Researcher: Which surface of the target, a Knr4/Smi1-like domain-containing protein, does this antibody Fv cover?

Target: MKTLGLLTEKEWPHGFRYPRQFNRIVELRLIELEPWYFLKGQPLREAMAGLTERYPARQLVPFARRQDNDDVACWDVGKGDEVFVIHDFASPGWEQRAQFASFYDWLRRAVEDFIEFDS

Starting Fv: VH: EVQLVESGGGLVQPGRSLRLSCTASGFKLKHYGMSWVRQAPGKGLEWVAEILTKSYKYHTEYAESVKGRFTISRDDSKSIVYLQMNSLRTEDTALYYCTRPPVLHPGPYVSPEFNEGVWGKGTTVTVSS VL: DIQMTQSPSSVSASVGDRVTITCRASQSSSIKVNWYQQKPGKAPKLLIYATSNLQSGVPSRFSGSGSGTDFTLTISSLQPEDFASYFCQQGGSYPYTFGGGTKVEME

Structure prediction before any mutation:
Amino acid sequence: MKTLGLLTEKEWPHGFRYPRQFNRIVELRLIELEPWYFLKGQPLREAMAGLTERYPARQLVPFARRQDNDDVACWDVGKGDEVFVIHDFASPGWEQRAQFASFYDWLRRAVEDFIEFDS
Amino acid sequence: EVQLVESGGGLVQPGRSLRLSCTASGFKLKHYGMSWVRQAPGKGLEWVAEILTKSYKYHTEYAESVKGRFTISRDDSKSIVYLQMNSLRTEDTALYYCTRPPVLHPGPYVSPEFNEGVWGKGTTVTVSS
Amino acid sequence: DIQMTQSPSSVSASVGDRVTITCRASQSSSIKVNWYQQKPGKAPKLLIYATSNLQSGVPSRFSGSGSGTDFTLTISSLQPEDFASYFCQQGGSYPYTFGGGTKVEME
Repeated sequence: MKTLGLLTEKEWPHGFRYPRQFNRIVELRLIELEPWYFLKGQPLREAMAGLTERYPARQLVPFARRQDNDDVACWDVGKGDEVFVIHDFASPGWEQRAQFASFYDWLRRAVEDFIEFDS
Repeated sequence: EVQLVESGGGLVQPGRSLRLSCTASGFKLKHYGMSWVRQAPGKGLEWVAEILTKSYKYHTEYAESVKGRFTISRDDSKSIVYLQMNSLRTEDTALYYCTRPPVLHPGPYVSPEFNEGVWGKGTTVTVSS
Repeated sequence: DIQMTQSPSSVSASVGDRVTITCRASQSSSIKVNWYQQKPGKAPKLLIYATSNLQSGVPSRFSGSGSGTDFTLTISSLQPEDFASYFCQQGGSYPYTFGGGTKVEME
């Protein structure tokens, strides 16, 4: 397994851990889905720092970003495995575009987005 | 080459309607959110409306000054974006641009084309009695 | 709504001058700002996206900076083709408002 530049345990916000479903997809290298791309390395850390600054009332941990707009898929620490799609740079309180019960529920939509993007 | 060409402008009386069209070429319209921006004679730029892609169920947003009167829509199979303008007022007089706005997150993980802001030449709407 | 207050409204300058244009956002939301150039009779042209990123094909004499509520566009050495109007635009919150514009004209 190669280092993908995900957050290390020292970097995790208190009470956060990557969901099992996400870890499974990363292990399988199923992580390139236009128009979504997974965040890793320095871009991940920059996105997380920016979200913390813009939405301080939440604890957002991003994992994927759209190439065609400013949307980011995130977990919100303390809200379990739910995935939130955040329109980044929106004023606080106006940022949430969508919500999914789990990473796999978001992944289903991301695959549909890829099929539509590619067609 | 990437192009946006607006049409449908003209002289109309207050209270009437017009539909503007924006024909896109050189790129797949379905991949992009699209906007209308207007410029009154001798004035600055005013953002008017935006429409997102099918993956967002074609979500739309409007400036308060046009909400309820204007409707943005798209037909991706024809590569056309529309602006239906109803109940026109004299203050709607402007040059109307169709735009493909840039995304705001820089970096190597965004294809360069999504950071390109593209503008048409505009189509003139004059609302006068 | 975020209002973008752009200043100055006009500036008279000569070729070779350093020109600085500012935009101030009405509220602090860690927004990003685009900068556009518009010549008479032409559509706007993107110069700077996301506050500080130079659009492809734009000369390096243009630069953008800023954070919080304060943003600047700088032309380090004005050239004859730079006499034009310049607009900022915030992209953080609908509506994506523009500044009022700055006309850069020959002294």

Modeller: It covers the acidic loop from Q67 to D70, the nearby H87 and F89, and the C-terminal end around E116. Target residues have no prefix, H: and L: mark the binder's heavy and light chains, and numbering is sequential along each chain. All structures and effects here are computed, not measured, with each effect resting on how a predicted interface scores.

Researcher: What does H:Y109→L/L:G91→Q/L:S93→L do?

Modeller: H:Y109 in CDR-H3 rests against Y37 and L39, while in CDR-L3, L:G91 grazes F89 and L:S93 hydrogen-bonds to S91. This candidate ranks far lower than the start. No reliable pose emerges, so lost aromatic packing, crowding and a lost hydrogen bond all remain possible causes.

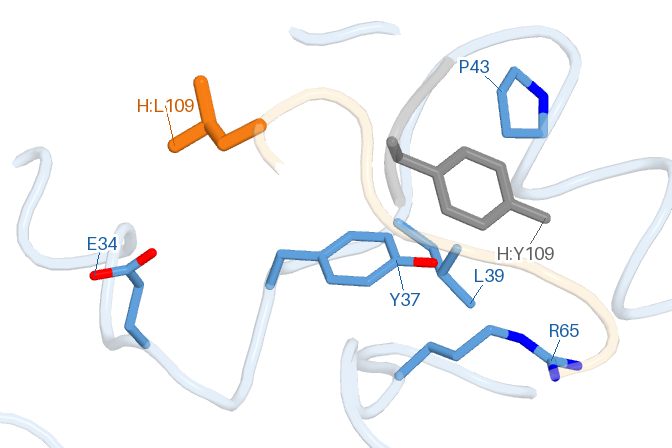
H:Y109→L is overlaid on the earlier pose near Y37 and L39, with the old side chain gray, the new one orange and target residues blue. Only one of the repeated predictions is pictured each time, with dashes for its possible hydrogen bonds; only those that persist from model to model count as bonds in the text.

Researcher: And H:K54→Y/H:Y56→S/H:F114→Y?

Modeller: In CDR-H2, H:K54 forms a salt bridge with E116, and H:Y56 lies against R66 and R97 while hydrogen-bonding to N69 and D71. H:F114 in CDR-H3 contacts Q67 and D68. The result is a predicted loss against the start. The binder's placement becomes uncertain, and no single mutation can be blamed.

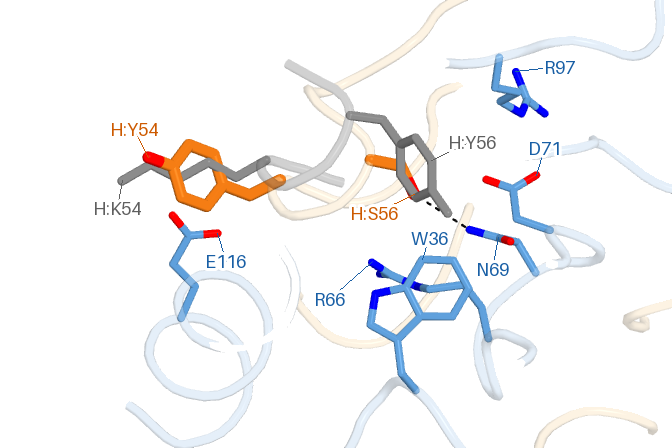
H:Y56→S and H:K54→Y are shown with N69, D71, R97 and E116.

Researcher: What about H:Y56→H alone?

Modeller: Replacing that same tyrosine, the partner of N69 and D71, scores far below the start. Again the pose is unresolved, but histidine is probably too short to supply both the ring's packing and the hydroxyl's hydrogen bonds.

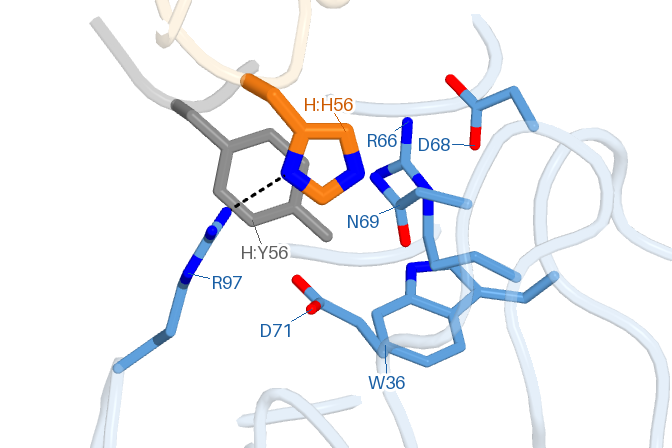
H:Y56→H is shown among R66, N69, D71 and R97.

Researcher: How does H:Y32→K/H:P108→R/L:P95→H fare?

Modeller: The original residues, in CDR-H1, CDR-H3 and CDR-L3, make no lasting contact with the target. The candidate outperforms the start in silico and becomes the running best. H:K32 hydrogen-bonds to the D68 backbone and L:H95 meets W94, though H:R108 sits near the like-charged K40. The pose also shifts: H:S55 reaches D113 and H:Y56 reaches V85 and A98, while some contacts with E116 and F117 go. The gain may come from this repositioning as much as from any one side chain.

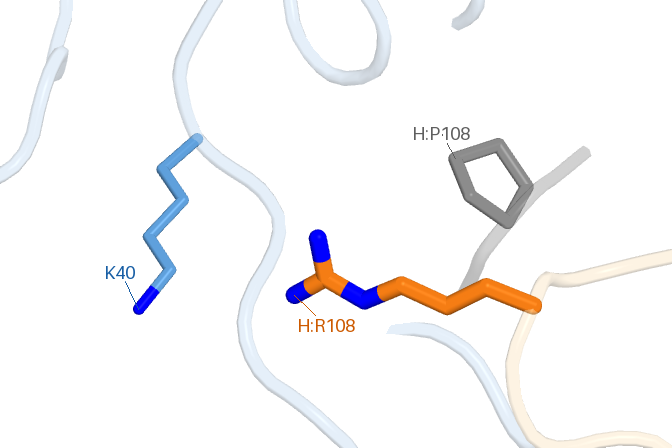
H:P108→R is shown beside K40.

Researcher: What if two of those are reverted alongside a new mutation, in H:K32→Y/H:P106→K/L:H95→P?

Modeller: H:K32 holds the D68 backbone, L:H95 touches W94, and H:P106 in CDR-H3 has no regular partner. This ranks about level with the running best, which stays. None of the replacements engages the target, and the pose moves again, regaining contacts with E116 and F117. That hints that H:R108 matters to the earlier gain, though the added lysine prevents a clean comparison.

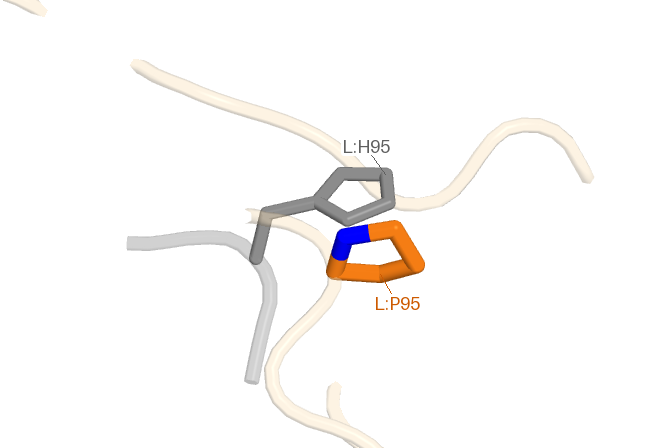
L:H95→P is shown with the old binder overlaid on the new pose.

Researcher: What happens with H:K28→Q/H:S55→W/L:Y94→W?

Modeller: H:K28 in CDR-H1 bonds to the S119 backbone, H:S55 in CDR-H2 bonds to D113 and through its backbone to R109, and L:Y94 in CDR-L3 brushes W94 and R97. Predicted affinity is lower. The glutamine keeps its bond, L:W94 leans on W94 and R97, and H:W55 spreads over W36, F100 and W106 but loses the D113 hydrogen bond. Added packing does not guarantee a gain, though the cause here is not isolated.

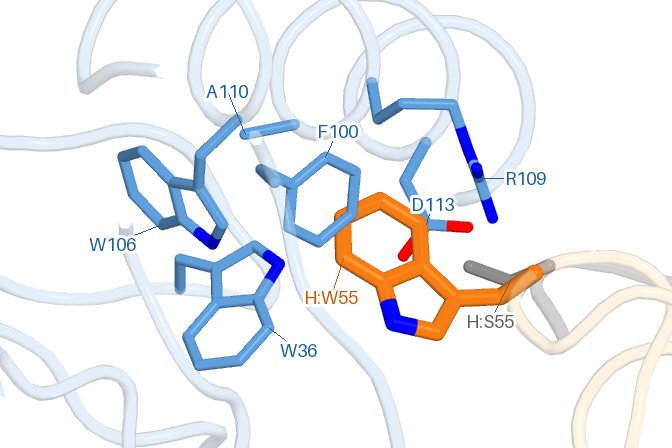
H:S55→W is shown with W36, F100, W106, R109 and D113.

Researcher: And H:S55→I by itself?

Modeller: Exchanging the serine that bonds to D113 and R109 underperforms the running best in silico. Isoleucine keeps the backbone bond and touches both residues, but has no hydroxyl for D113. Since tryptophan loses that bond too, the site seems to prefer a small polar side chain.

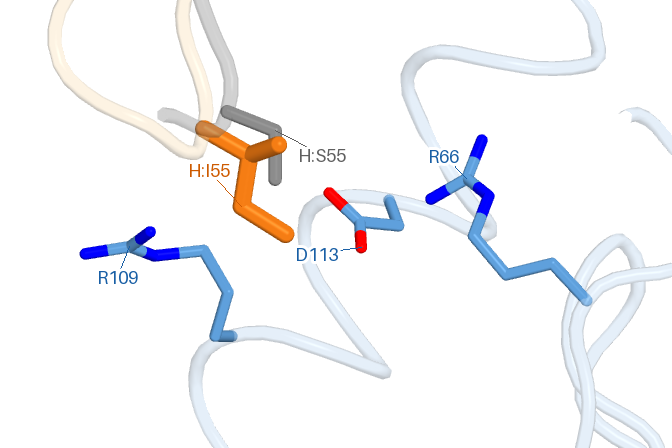
H:S55→I is shown with R66, R109 and D113.

Researcher: What does H:G33→E change?

Modeller: This CDR-H1 glycine has no stable target contact. The mutation brings a predicted gain and is carried forward. The glutamate forms a salt bridge with R97, so it probably helps by adding a charge pair without giving up an existing contact.

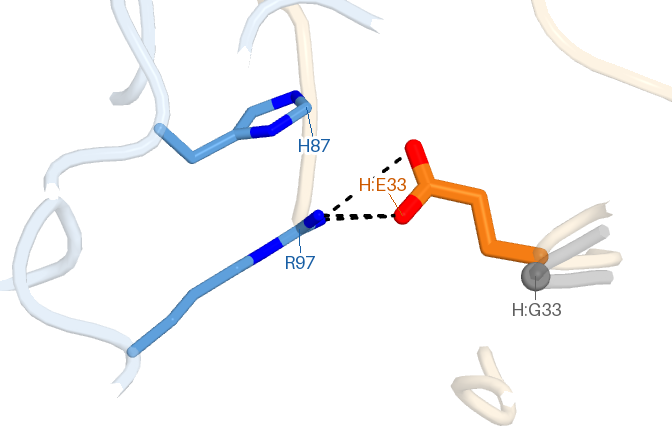
H:G33→E is shown with H87 and R97.

Researcher: How about L:G92→Y?

Modeller: The backbone of this CDR-L3 glycine hydrogen-bonds to H87 and F89. Predicted affinity is essentially unchanged, and the glycine stays. Tyrosine bonds to D70 and lies against H87 and F89, but H:H105 loses packing with R65 and L:S93 with H87, which looks like an even trade.

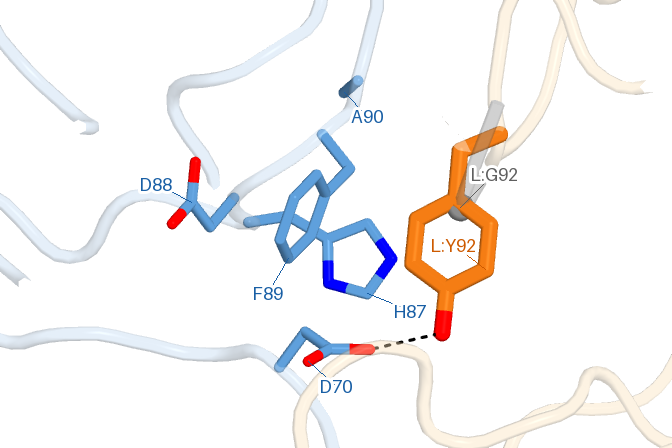
L:G92→Y is shown with D70, H87 and F89.

Researcher: And L:K32→Y?

Modeller: In the running best, this CDR-L1 lysine rests on F89. The candidate ranks lower. Tyrosine contacts R54 instead, and the salt bridge to E116 passes from H:K30 to H:K54. A flexible, positive side chain may suit this spot near E53 better than a rigid ring.

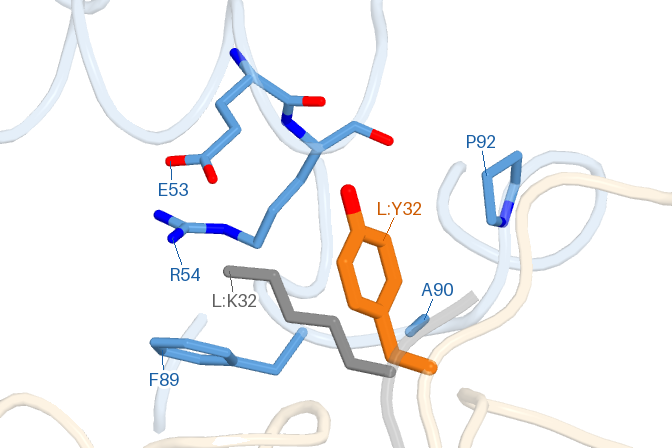
L:K32→Y is shown near E53, R54 and F89, with the old binder overlaid on the new pose.

Researcher: What comes of H:K30→Y?

Modeller: H:K30 in CDR-H1 makes a salt bridge with E116 and hydrogen bonds with S119. The candidate scores on a par with the running best and is not adopted. Tyrosine lies along E116 and bonds to the backbones of E116 and S119, apparently making up for the charge pair.

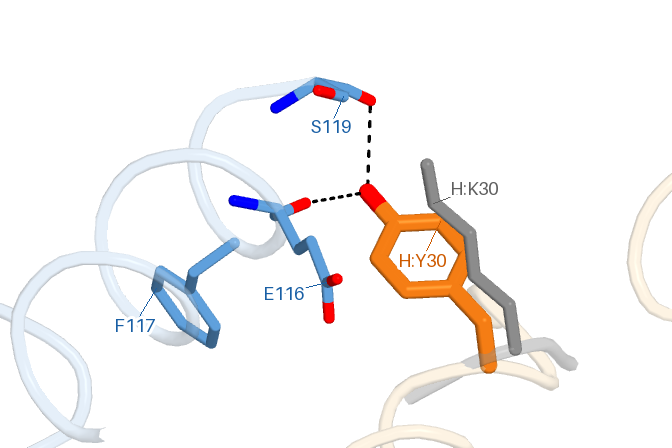
H:K30→Y is shown with E116, F117 and S119.

Researcher: What about L:Y94→F?

Modeller: This CDR-L3 tyrosine now sits against the target's W94. The candidate scores above the running best and takes its place. Phenylalanine keeps that packing, while H:K30 loses its salt bridge, so the contacts do not explain the gain. Possibly the hydroxyl is costly to bury without a partner.

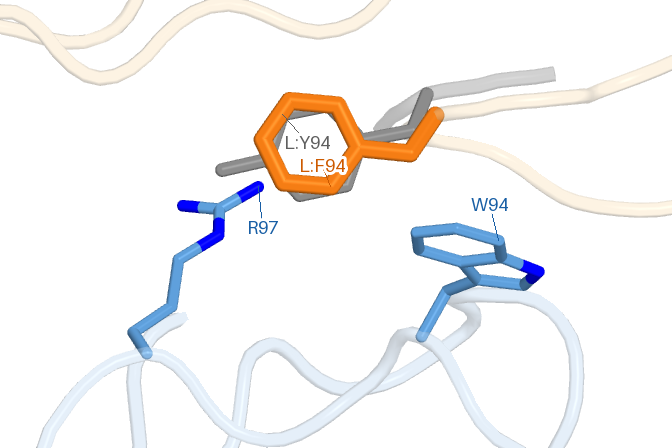
L:Y94→F is shown with the target's W94 and R97.

Researcher: What does the charge reversal H:R108→E do?

Modeller: By now H:R108 forms a salt bridge with the target's E32. Reversing it gives a predicted loss. The glutamate settles against Y37 without that bridge, suggesting that this part of CDR-H3 benefits from a positive charge.

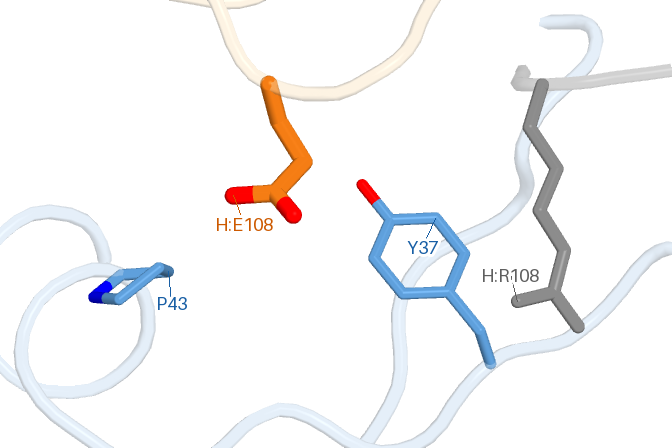
H:R108→E is shown near Y37 and P43, with the old binder overlaid on the new pose.

Researcher: And H:H31→R/H:E116→D/L:K32→R?

Modeller: H:H31 in CDR-H1 touches F117 and bonds to its backbone, H:E116 in CDR-H3 has no consistent contact, and L:K32 now lies against R54 and pairs with E53. Together the mutations rank lower. H:R31 keeps the F117 contacts and H:D116 stays unengaged, but L:R32 trades E53 for F89 and comes close to the positive R54. That is a plausible cause, though not an isolated one.

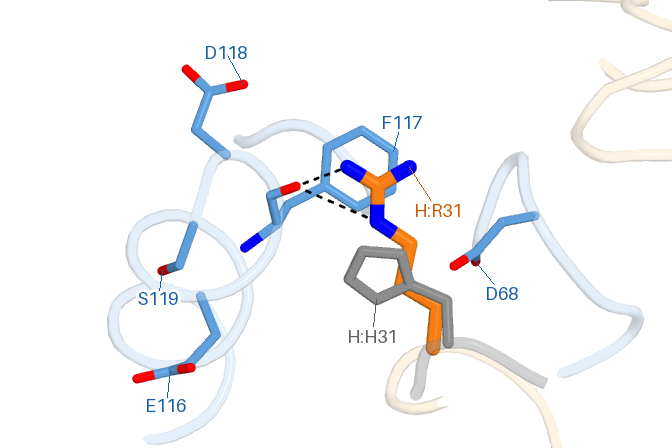
H:H31→R is shown with D68, F117 and D118.

Researcher: How does L:H95→M compare?

Modeller: L:H95 in CDR-L3 presses against W94. With methionine, predicted affinity is lower. The W94 contact survives, but H:Y56 loses V85 and A98, and H:K28 loses S119. The effect may be an indirect one on the pose, although the earlier proline candidate also loses that H:Y56 packing and stays level.

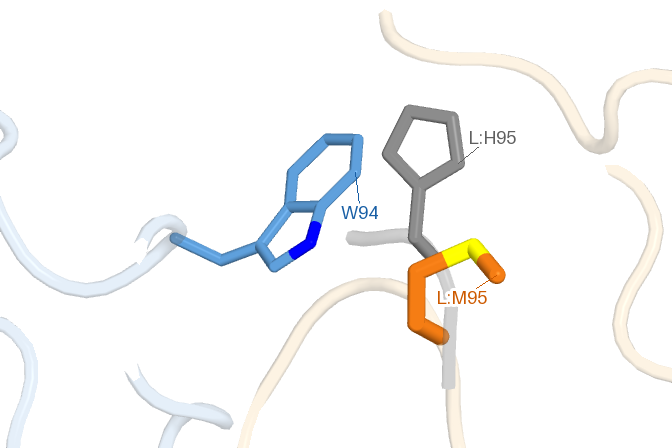
L:H95→M is shown beside W94.

Researcher: What about L:S93→L on its own?

Modeller: Here the CDR-L3 serine touches H87 and hydrogen-bonds to R97. The candidate underperforms in silico. Leucine still meets H87 but cannot bond to R97, and the polar links from H:E50 to R97, the H:H105 side chain to R65 and L:Q90 to S91 disappear. A bulkier, nonpolar group probably disturbs this network, which may also contribute to the first candidate's large loss.

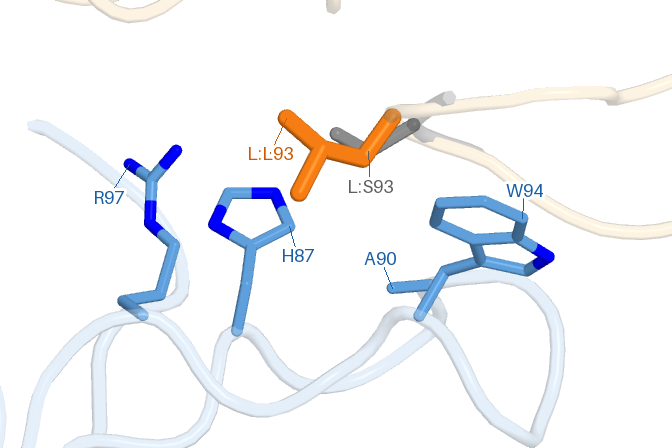
L:S93→L is shown with H87, A90, W94 and R97.

Researcher: Which design is best overall?

Modeller: The one carrying H:Y32→K/H:G33→E/H:P108→R/L:Y94→F/L:P95→H, which ranks far higher than the start and has a confidently predicted interface.

Its sequence: VH: EVQLVESGGGLVQPGRSLRLSCTASGFKLKHKEMSWVRQAPGKGLEWVAEILTKSYKYHTEYAESVKGRFTISRDDSKSIVYLQMNSLRTEDTALYYCTRPPVLHPGRYVSPEFNEGVWGKGTTVTVSS VL: DIQMTQSPSSVSASVGDRVTITCRASQSSSIKVNWYQQKPGKAPKLLIYATSNLQSGVPSRFSGSGSGTDFTLTISSLQPEDFASYFCQQGGSFHYTFGGGTKVEME

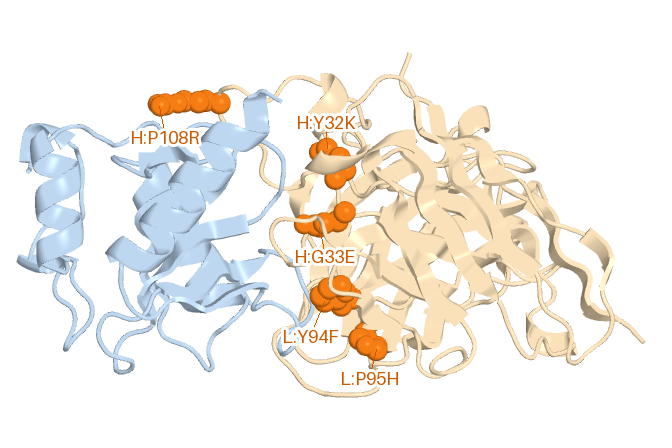
The whole final complex is shown with the target pale blue, the binder pale orange and side chains that differ from the start as orange spheres.

Researcher: So what does this target want from a binder?

Modeller: The predictions favor a polar network around R97, with acidic side chains at H:33 and H:50, a small hydroxyl at L:93, and a tyrosine at H:56 that also bonds to D71. CDR-H3 holds R65, N69 and D70 through H:V103, H:L104 and H:H105, although no candidate varies these. Against W94, they favor phenylalanine over tyrosine at L:94 and histidine over methionine at L:95. Elsewhere they favor serine at H:55 for D113, arginine at H:108 for E32, and lysine at L:32 for E53. H:30 and L:92 tolerate tyrosine without benefiting.

They count against shortening H:Y56, putting bulky nonpolar groups in place of H:S55 or L:S93, making H:108 acidic, and swapping L:K32 for tyrosine. On this surface, extra packing is not expected to repay the loss of a well-placed serine hydrogen bond.